The target was an NAD(P)-binding domain-containing protein from Bacillales, possibly a single domain of it.

Target sequence: MKITVFGAGGGTGKEFVRQAAEQGHEIKALVRTPSKFPFQQTPNVTMIVGDALQFSAVMEAVSGSDAVVSCLGADGLGKTTVLSEMTGHIIRAMQQNGVKRLGYVASAGIHREIPGLRGKMAAMVLRNVLNDHLRAAELMKESDLEWTIARPMRLMDEPLTGTYRTSMDSVPKDGQKISRADVAHFILSSIDNGTHIRESAGLAY

Starting minibinder, 82 residues: GFSKEYRARALSKFKKESGLPEKDFQRFAEVFQKMVNIVADPDGTEEDFFKLMDEALAINPEKRAEIVRFLRNYASSPAGVN

Co-folded model of the target and the binder:
């Protein structure tokens, strides 16, 4: 498939590009910082330098693709609408190009679904970024797109295992963490198999 | 992981890695404990929590990024962080 990846320079985004390219997909990766992107010599990966806050860059990236994946994040703890703004551009560009399949990496906690004191701490510390992911999710739900949302628990830099739990209504019971590689695996396998269409999955080991 | 043991390990690692002067680290640890107490308190308010978080972030302006990273890491919310 031809897959456009946003947030491709991030940890989860790099894992997605690596795994999808190894499967023989054609990848267009929009990156802000080319020096952080290790796939510039990979034949089936095309790097586009740009910013997903700019609609024209998003349009160029989405054009001619079969699916779109967003691994975008936001830094810091302050108020932000960057994720929902970029997602709005992505949805609009997909609609204008007739692209329907969207994989989106959000976070556990966007629905206040993490139980206990851990959940309350996450909700308070991370309120601004979690609320911005929630706004992005609401935009996707209002669209006719075939979206899949991953809501991972704590991300780790550990190898791909292919073995993890999902929970559609909450987070996996007693779940604590998952590798960035396994989050990328969930999105890629969902696209490959046509599964989890218009579903939101909490992910953890 | 919100056990007393986990919190102590996280703070010990932060002390070693942050580069905070000892006085600033001790102040951070005190404010951080108050934040944890607000979360555990049935009468604790978001307003009180956010005031404490602002205080924690202001302890050492040169080390603000390290304090932000600690808080994000401790909250175990991974979204989009590289």
């Amino acid at each position: 498939m031809k897959i456009t990846v946003f947030g491709a320079g991030g940890g989860t985004g790099k894992e997605f590009v690596r795994q999808a390219a190894e499967q023989g997909h054609e990848i267009k990766a929009l990156v802000r910082t080319p020096s952080k992107f290790p796939f510039q010599q990979t034949p089936n990966v095309t790097m586009i330098v740009g910013d997903a806050l700019q609609f024209s860059a998003v349009m160029e990236a989405v054009s001619g693709s079969d699916a779109v994946v967003s691994c975008l994040g936001a830094d810091g703890l302050g108020k932000t609408t960057v994720l929902s703004e970029m997602t709005g551009h992505i949805i609009r560009a997909m609609q204008q190009n007739g692209v329907k399949r969207l994989g989106y990496v959000a976070s556990a906690g966007i629905h206040r679904e993490i139980p206990g004191l851990r959940g309350k701490m996450a909700a308070m510390v991370l309120r601004n970024v979690l609320n911005d992911h929630l706004r992005a999710a609401e935009l996707m739900k209002e669209s006719d797109l075939e979206w899949t949302i991953a809501r991972p628990m704590r991300l780790m830099d550990e190898p791909l295992t292919g073995t993890y739990r999902t929970s559609m209504d909450s987070v996996p019971k007693d779940g604590q963490k998952i590798s960035r590689a396994d989050v990328a695996h969930f999105i890629l396998s969902s696209i490959d198999n046509g599964t989890h269409i218009r579903e939101s999955a909490g992910l953890a080991y | 992981g919100f056990s007393k043991e986990y919190r102590a390990r996280a703070l010990s690692k932060f002390k070693k890695e942050s580069g905070l002067p000892e006085k600033d680290f001790q102040r951070f640890a005190e404010v951080f404990q108050k934040m944890v107490n607000i979360v555990a308190d049935p009468d604790g308010t978001e307003e009180d929590f956010f005031k404490l978080m602002d205080e924690a972030l202001a302890i050492n302006p040169e080390k603000r990024a390290e304090i932000v990273r600690f808080l994000r890491n401790y909250a175990s919310s991974p979204a989009g962080v590289n």

The site centred on a helical stretch of the target, where hydrophobic Leu117, Met121, Met124, Val125 and Leu126 lay among basic Arg118, Lys120 and Arg127. A loop running from Ala74 to Leu77 and a segment from Pro152 to Arg154 extended this surface. The binder met it mainly through helices 2, 3 and 4 and its terminal loops.

All structures and binding changes described here were computed rather than measured. Each variant was made from, and compared with, the best design at that point, called the parent.

## Variant 1: Asn82→Gln

Asn82, the binder's last residue, made only glancing contact with target Gly10, Gly11 and Thr12. Computed binding with glutamine was essentially unaltered, and the parent was kept.

Gln82 formed a hydrogen bond to target Thr12 and lay against Gly73, and the binder settled in a different position. A new bond at a chain end may repay little more than the cost of ordering it.

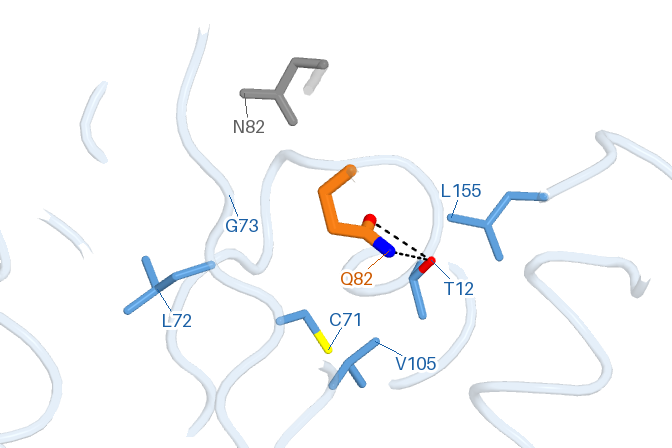
Asn82→Gln, with the old binder overlaid on the new pose, the old side chain in gray, the new one in orange and target residues, including Thr12 and Gly73, in blue. These views use one predicted model apiece and draw its polar contacts as dashes; the text counts only contacts that most of the models share.

## Variant 2: Leu57→Lys

Leu57, in binder helix 3, rested against target Leu77. With lysine included, the binder was predicted to underperform the parent, and the mutation was dropped.

Lys57 found no lasting partner on the target. The likely cost was the loss of a hydrophobic contact between two leucines, which a flexible, charged side chain replaces poorly.

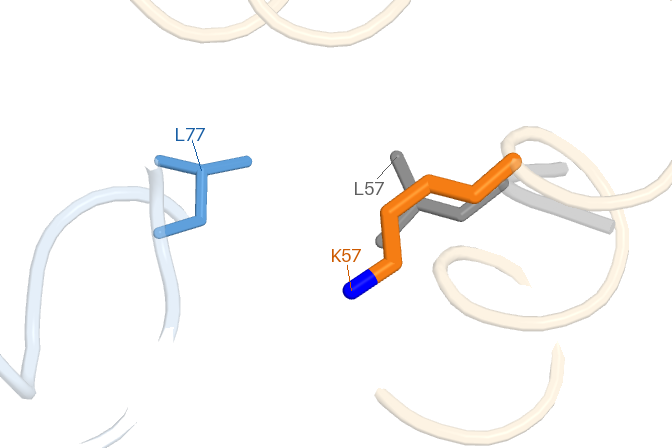
Leu57→Lys beside target Leu77.

## Variant 3: Phe49→Tyr

Phe49, in binder helix 3, sat against target Met121, Met124 and Val125. For the tyrosine variant, predicted binding deteriorated sharply, so phenylalanine stayed.

The binder could not be placed reliably, leaving no new contacts to interpret. Tyrosine adds only a hydroxyl, and one plausible explanation is that this nonpolar patch offered it neither room nor a good hydrogen-bond partner.

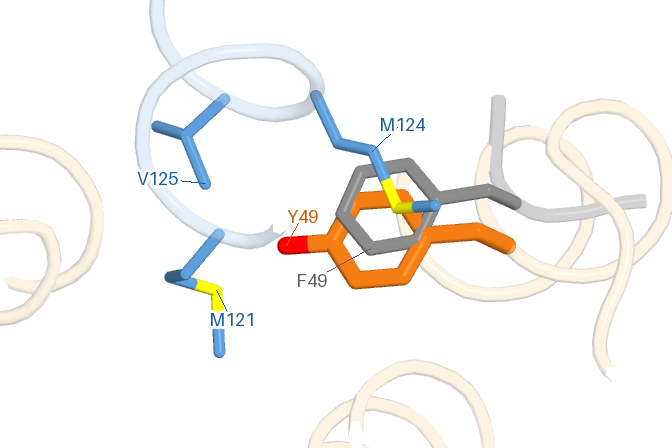
Phe49→Tyr with target Met121, Met124 and Val125.

## Variant 4: Phe2→His

Phe2, in the binder's N-terminal loop, touched target Arg118 and Met121. The computed result for histidine was about the same binding as before, and the parent stood.

His2 kept the contact with Arg118 but not the one with Met121. This suggested that reaching Met121 from the N-terminus added little.

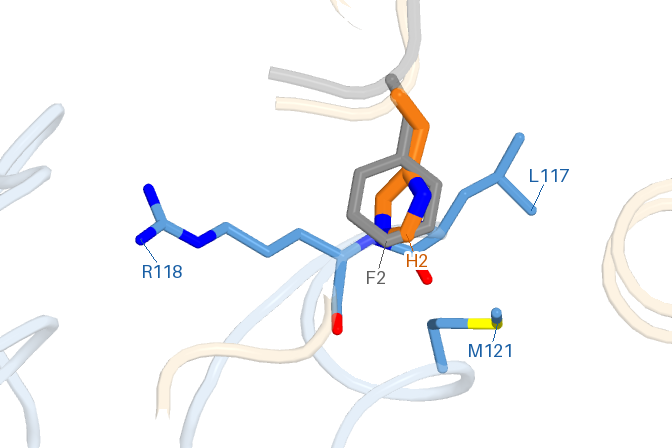
Phe2→His with target Leu117, Arg118 and Met121.

## Variant 5: Phe2→Ile

The same binder phenylalanine, next to target Arg118 and Met121, was exchanged for a branched aliphatic residue. With isoleucine in place, the binder was expected to track the parent closely, and the mutation was not adopted.

Ile2 had no consistent contact with the target. Since both contacts could go without a clear penalty, position 2 appeared to be peripheral.

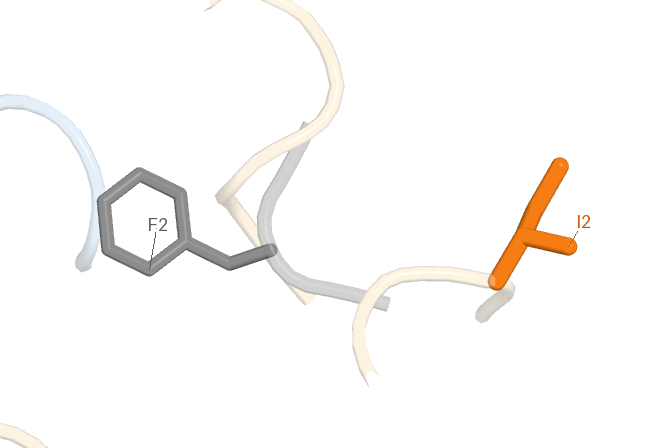
Phe2→Ile, with the old binder overlaid on the new pose and no target residue near enough to be drawn.

## Variant 6: Met53→Gln

Met53, in binder helix 3, only grazed target Leu77 and Val125. For the glutamine variant, modelled binding improved, and this design became the parent.

Gln53 was just as loosely engaged, brushing target Leu77, Met124 and Val125. The binder as a whole moved, however, and its Pro78 gained a contact with target Arg118. The benefit may have come from this repositioning, as the contacts at position 53 did not explain it.

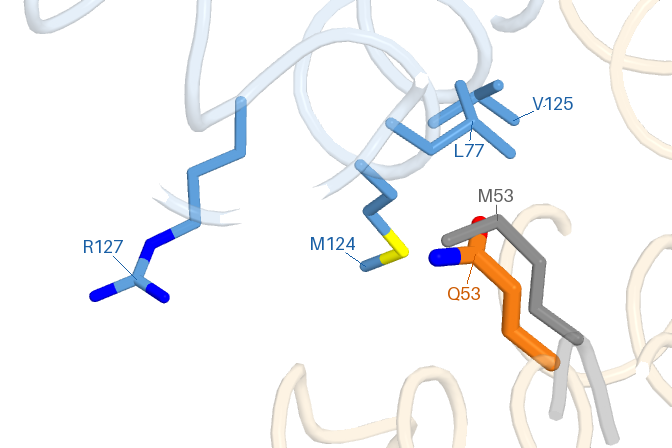
Met53→Gln with target Leu77, Met124, Val125 and Arg127.

## Variant 7: Val39→Tyr

Val39, in binder helix 2, nestled against target Lys120 and Met121, and its backbone formed a hydrogen bond to Lys120. Computed binding with tyrosine was much weaker, and valine was retained.

Tyr39 touched target Leu117, Lys120, Met121 and Met124, but the backbone bond was gone. Elsewhere, binder Ala75 lost contact with target Leu126, while binder Asn82 gained a hydrogen bond to target Thr12. The ring was probably too bulky to preserve the fit that valine allowed.

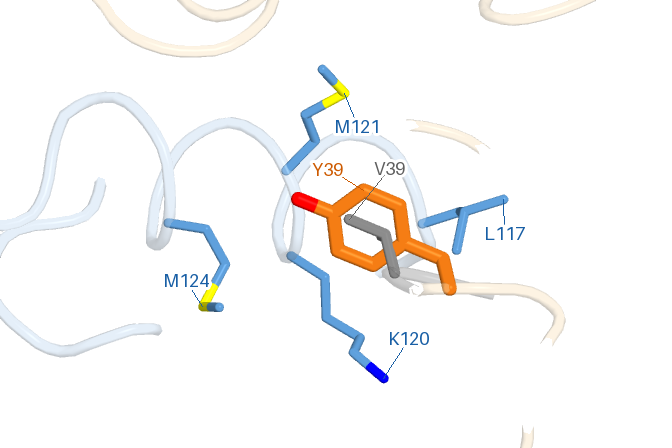
Val39→Tyr with target Leu117, Lys120, Met121 and Met124.

## Variant 8: Pro78→Phe

Pro78, in the binder loop after helix 4, leaned on target Arg118. With phenylalanine included, the binder was predicted to outbind the parent by a wide margin. This design, carrying Gln53 and Phe78, became the new parent.

Phe78 reached target Met121 as well as Arg118. Binder Val39 regained a contact with target Leu117, and the backbone of binder Val81 formed a hydrogen bond to target Ser107. An aromatic ring suits both methionine and the long arginine side chain, which likely accounted for part of the gain. Removing proline may also have freed the loop to settle against the target.

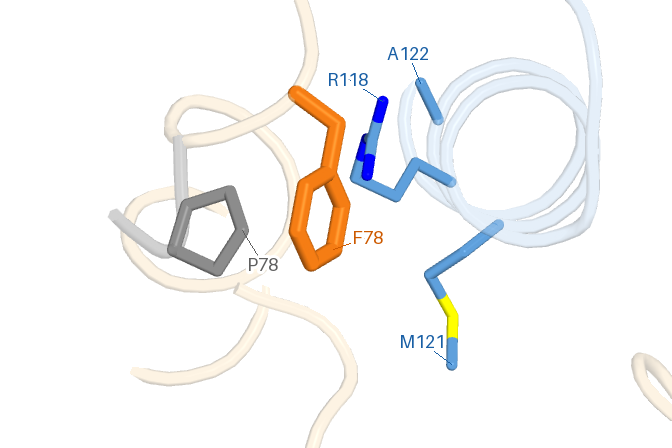
Pro78→Phe with target Arg118, Met121 and Ala122, the old binder overlaid on the new pose.

## Variant 9: Val39→Trp

Binder Val39 now contacted target Leu117, Lys120 and Met121, still with its backbone bond to Lys120. For the tryptophan variant, predicted binding fell steeply, and the mutation was discarded.

Trp39 kept the bond and lay against target Met121 and Val125. Binder Ile38 and Glu46 picked up contacts, but binder Phe49 parted from target Met121, and Val81 lost its bond to target Ser107. Accommodating the large indole seemed to have disturbed the interface well beyond position 39.

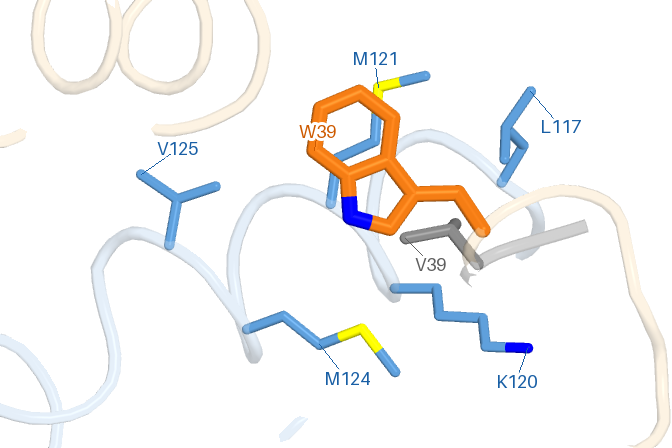
Val39→Trp with target Leu117, Lys120, Met121, Met124 and Val125.

## Variant 10: Gly80→Gln

Gly80, in the binder's C-terminal loop, used its backbone to hydrogen-bond with target Ser107 and with the backbone of Pro152. The computed result for glutamine was far weaker binding, so glycine stayed.

Gln80 held on to Ser107 and touched target Leu155, but lost the bond to Pro152. Binder Val81 and Ser77 also let go of target Ser107 and Arg154, respectively, although binder Arg72 gained a contact with target Gly76. Glycine probably permitted a close approach or a backbone conformation that glutamine could not match.

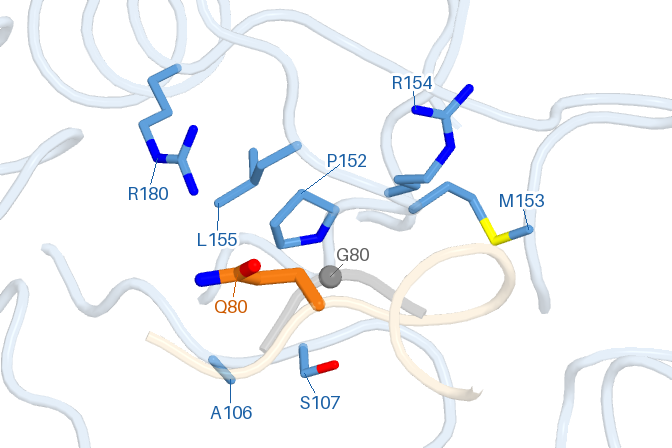
Gly80→Gln with target residues including Ser107, Pro152, Arg154 and Leu155.

## Variant 11: Val68→Trp

Val68, in binder helix 4, met the target loop at Gly76 and Leu77. With tryptophan in place, the binder was expected to fall short of the parent, and the mutation was left out.

Trp68 kept both contacts and added target Asp75, so the contacts alone did not account for the decline. A compact side chain may simply have fitted this loop more comfortably.

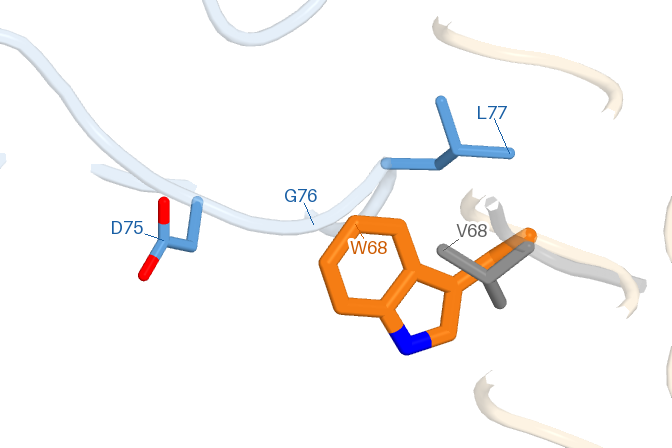
Val68→Trp with target Asp75, Gly76 and Leu77.

## Variant 12: Ala79→Ser

Ala79, in the binder's C-terminal loop, lightly brushed its target neighbours, among them Ser107, Ala108, Ile114, Leu126 and Arg154. For the serine variant, modelled binding persisted almost unchanged, and the parent was kept.

Ser79 formed a hydrogen bond to the backbone of target Ala108, and binder Gly80 gained a backbone bond with target Met153. Binder Val81, however, lost its bond to target Ser107. These changes may have roughly cancelled.

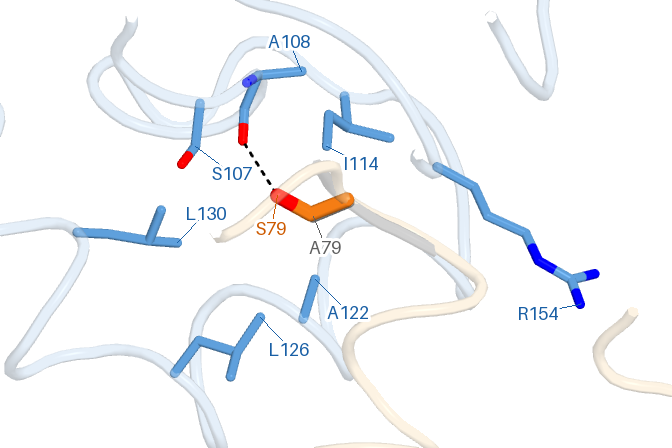
Ala79→Ser with target residues including Ser107, Ala108, Ile114 and Leu126.

## Variant 13: Val39→Tyr

Tyrosine again replaced binder Val39, this time in the parent containing Phe78, where the valine touched target Leu117, Lys120 and Met121. Computed binding was much weaker, and valine remained.

Tyr39 contacted target Lys120, Met121 and Met124 but gave up the backbone bond to Lys120, while binder Glu46 gained a contact with Met124. Tryptophan had kept that bond and also fared badly, so excess bulk was the likelier common cause.

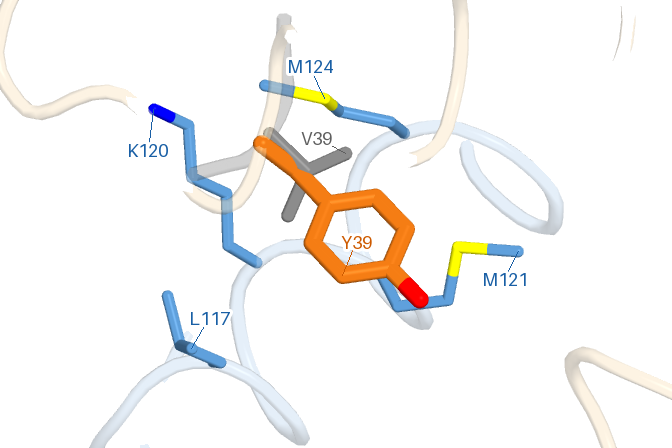
Val39→Tyr in the Phe78 background, with target Leu117, Lys120, Met121 and Met124.

## Variant 14: Ser76→Ala

Ser76, near the end of binder helix 4, made marginal contact with target Leu126 and Arg154. With alanine included, the binder was predicted to stay level with the parent, which was retained.

Ala76 skimmed the same residues. The serine hydroxyl apparently contributed little to the interface.

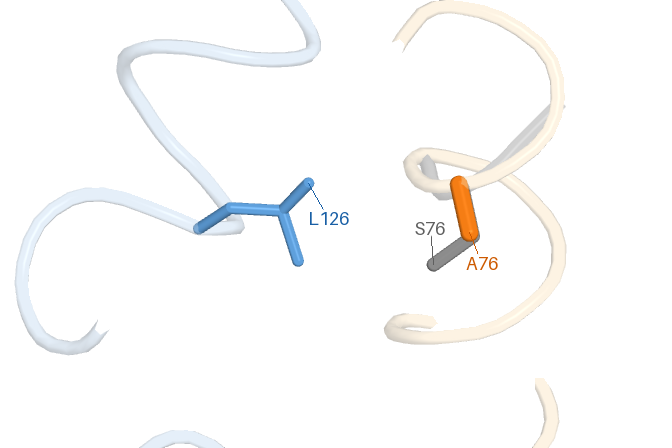
Ser76→Ala beside target Leu126.

## Variant 15: Gln53→Asp

Gln53, in binder helix 3, lay just within reach of target Leu77, Met124, Val125 and Arg127. For the aspartate variant, predicted binding held about steady, and glutamine stayed.

Asp53 formed a salt bridge with Arg127, while binder Phe49 lost its contact with target Met121. The charge pair may have been offset by that loss, or by the cost of stripping water from the charged groups.

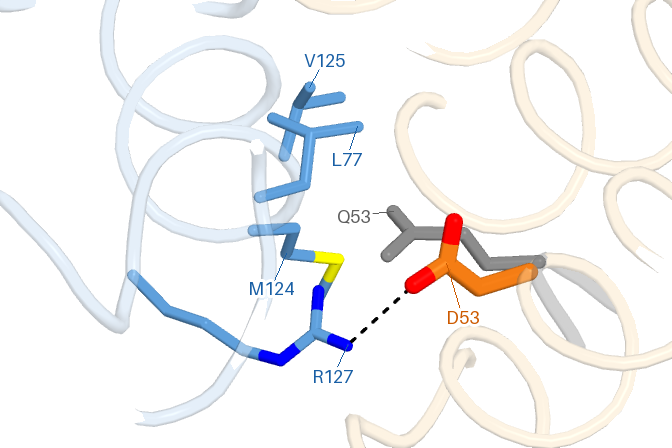
Gln53→Asp with target Leu77, Met124, Val125 and Arg127.

## Variant 16: Phe78→Met

Phe78, in the binder's C-terminal loop, lay across target Arg118 and Met121. The computed result for methionine was weaker binding, and phenylalanine was kept.

Met78 touched the same residues, so the difference presumably lay in the quality of the contact. A flat, rigid ring offers a broader surface than methionine and gives up less freedom on binding.

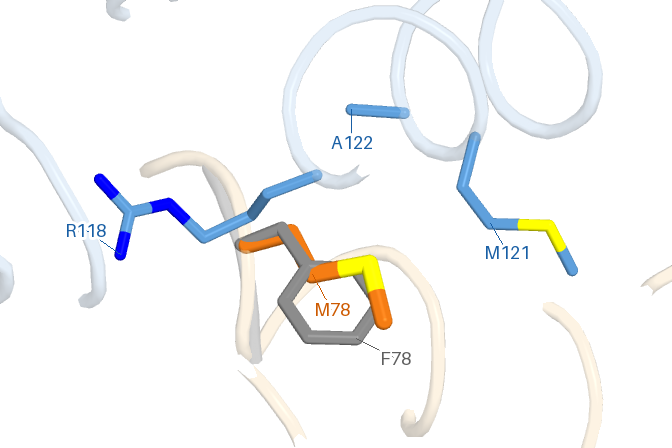
Phe78→Met with target Arg118, Met121 and Ala122.

## Variant 17: Gln53→Phe

Binder Gln53, in loose contact with target Leu77, Met124, Val125 and Arg127, was exchanged for an aromatic residue. With phenylalanine in place, the binder was expected to roughly match the parent, and the mutation was not adopted.

Phe53 settled against Leu77 while binder Leu71 lost contact with it, suggesting that one hydrophobic partner had replaced another. Since glutamine, aspartate and phenylalanine fared alike, polarity alone seemed unlikely to explain the earlier gain over methionine.

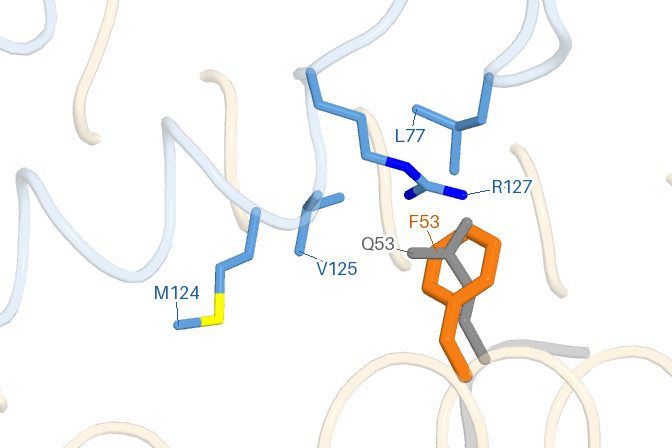
Gln53→Phe with target Leu77, Met124, Val125 and Arg127.

## Final design

The best design carried Met53→Gln and Pro78→Phe. Its interface was modelled with confidence, and its predicted binding was far better than that of the starting binder.

Final sequence: GFSKEYRARALSKFKKESGLPEKDFQRFAEVFQKMVNIVADPDGTEEDFFKLQDEALAINPEKRAEIVRFLRNYASSFAGVN

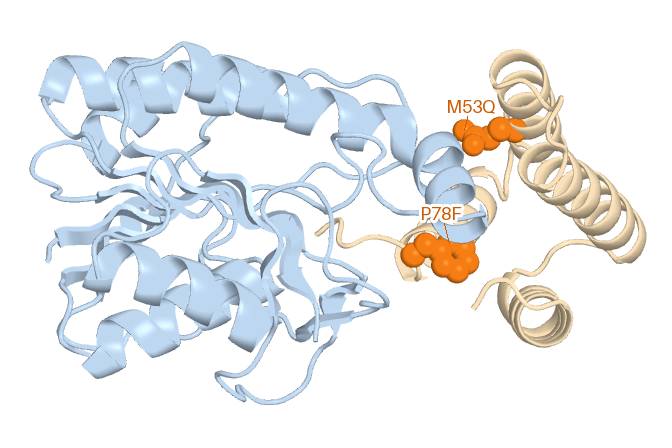
The final complex, with the target in pale blue, the binder in pale orange and the changed side chains, Gln53 and Phe78, as orange spheres.

## What the predictions favored

The predictions favored closely fitted hydrophobic side chains around target Met121. On the binder, this meant phenylalanine rather than tyrosine at 49, a compact valine at 39, and phenylalanine rather than proline or methionine at 78. Near target Leu77, they preferred the binder's aliphatic Val68 to tryptophan and, in the starting pose, Leu57 to lysine. They also favored glycine at binder position 80, whose backbone bonded to target Ser107 and Pro152.

Binder position 53 did better with glutamine than methionine, and later accepted aspartate or phenylalanine about equally. Positions 2, 76, 79 and 82 tolerated the mutations tried, and an added hydrogen bond or salt bridge was no guarantee of tighter predicted binding. The changes to avoid were large aromatics at 39 or 68, a hydroxyl on the ring at 49, lysine at 57, glutamine at 80 and loss of the aromatic ring at 78.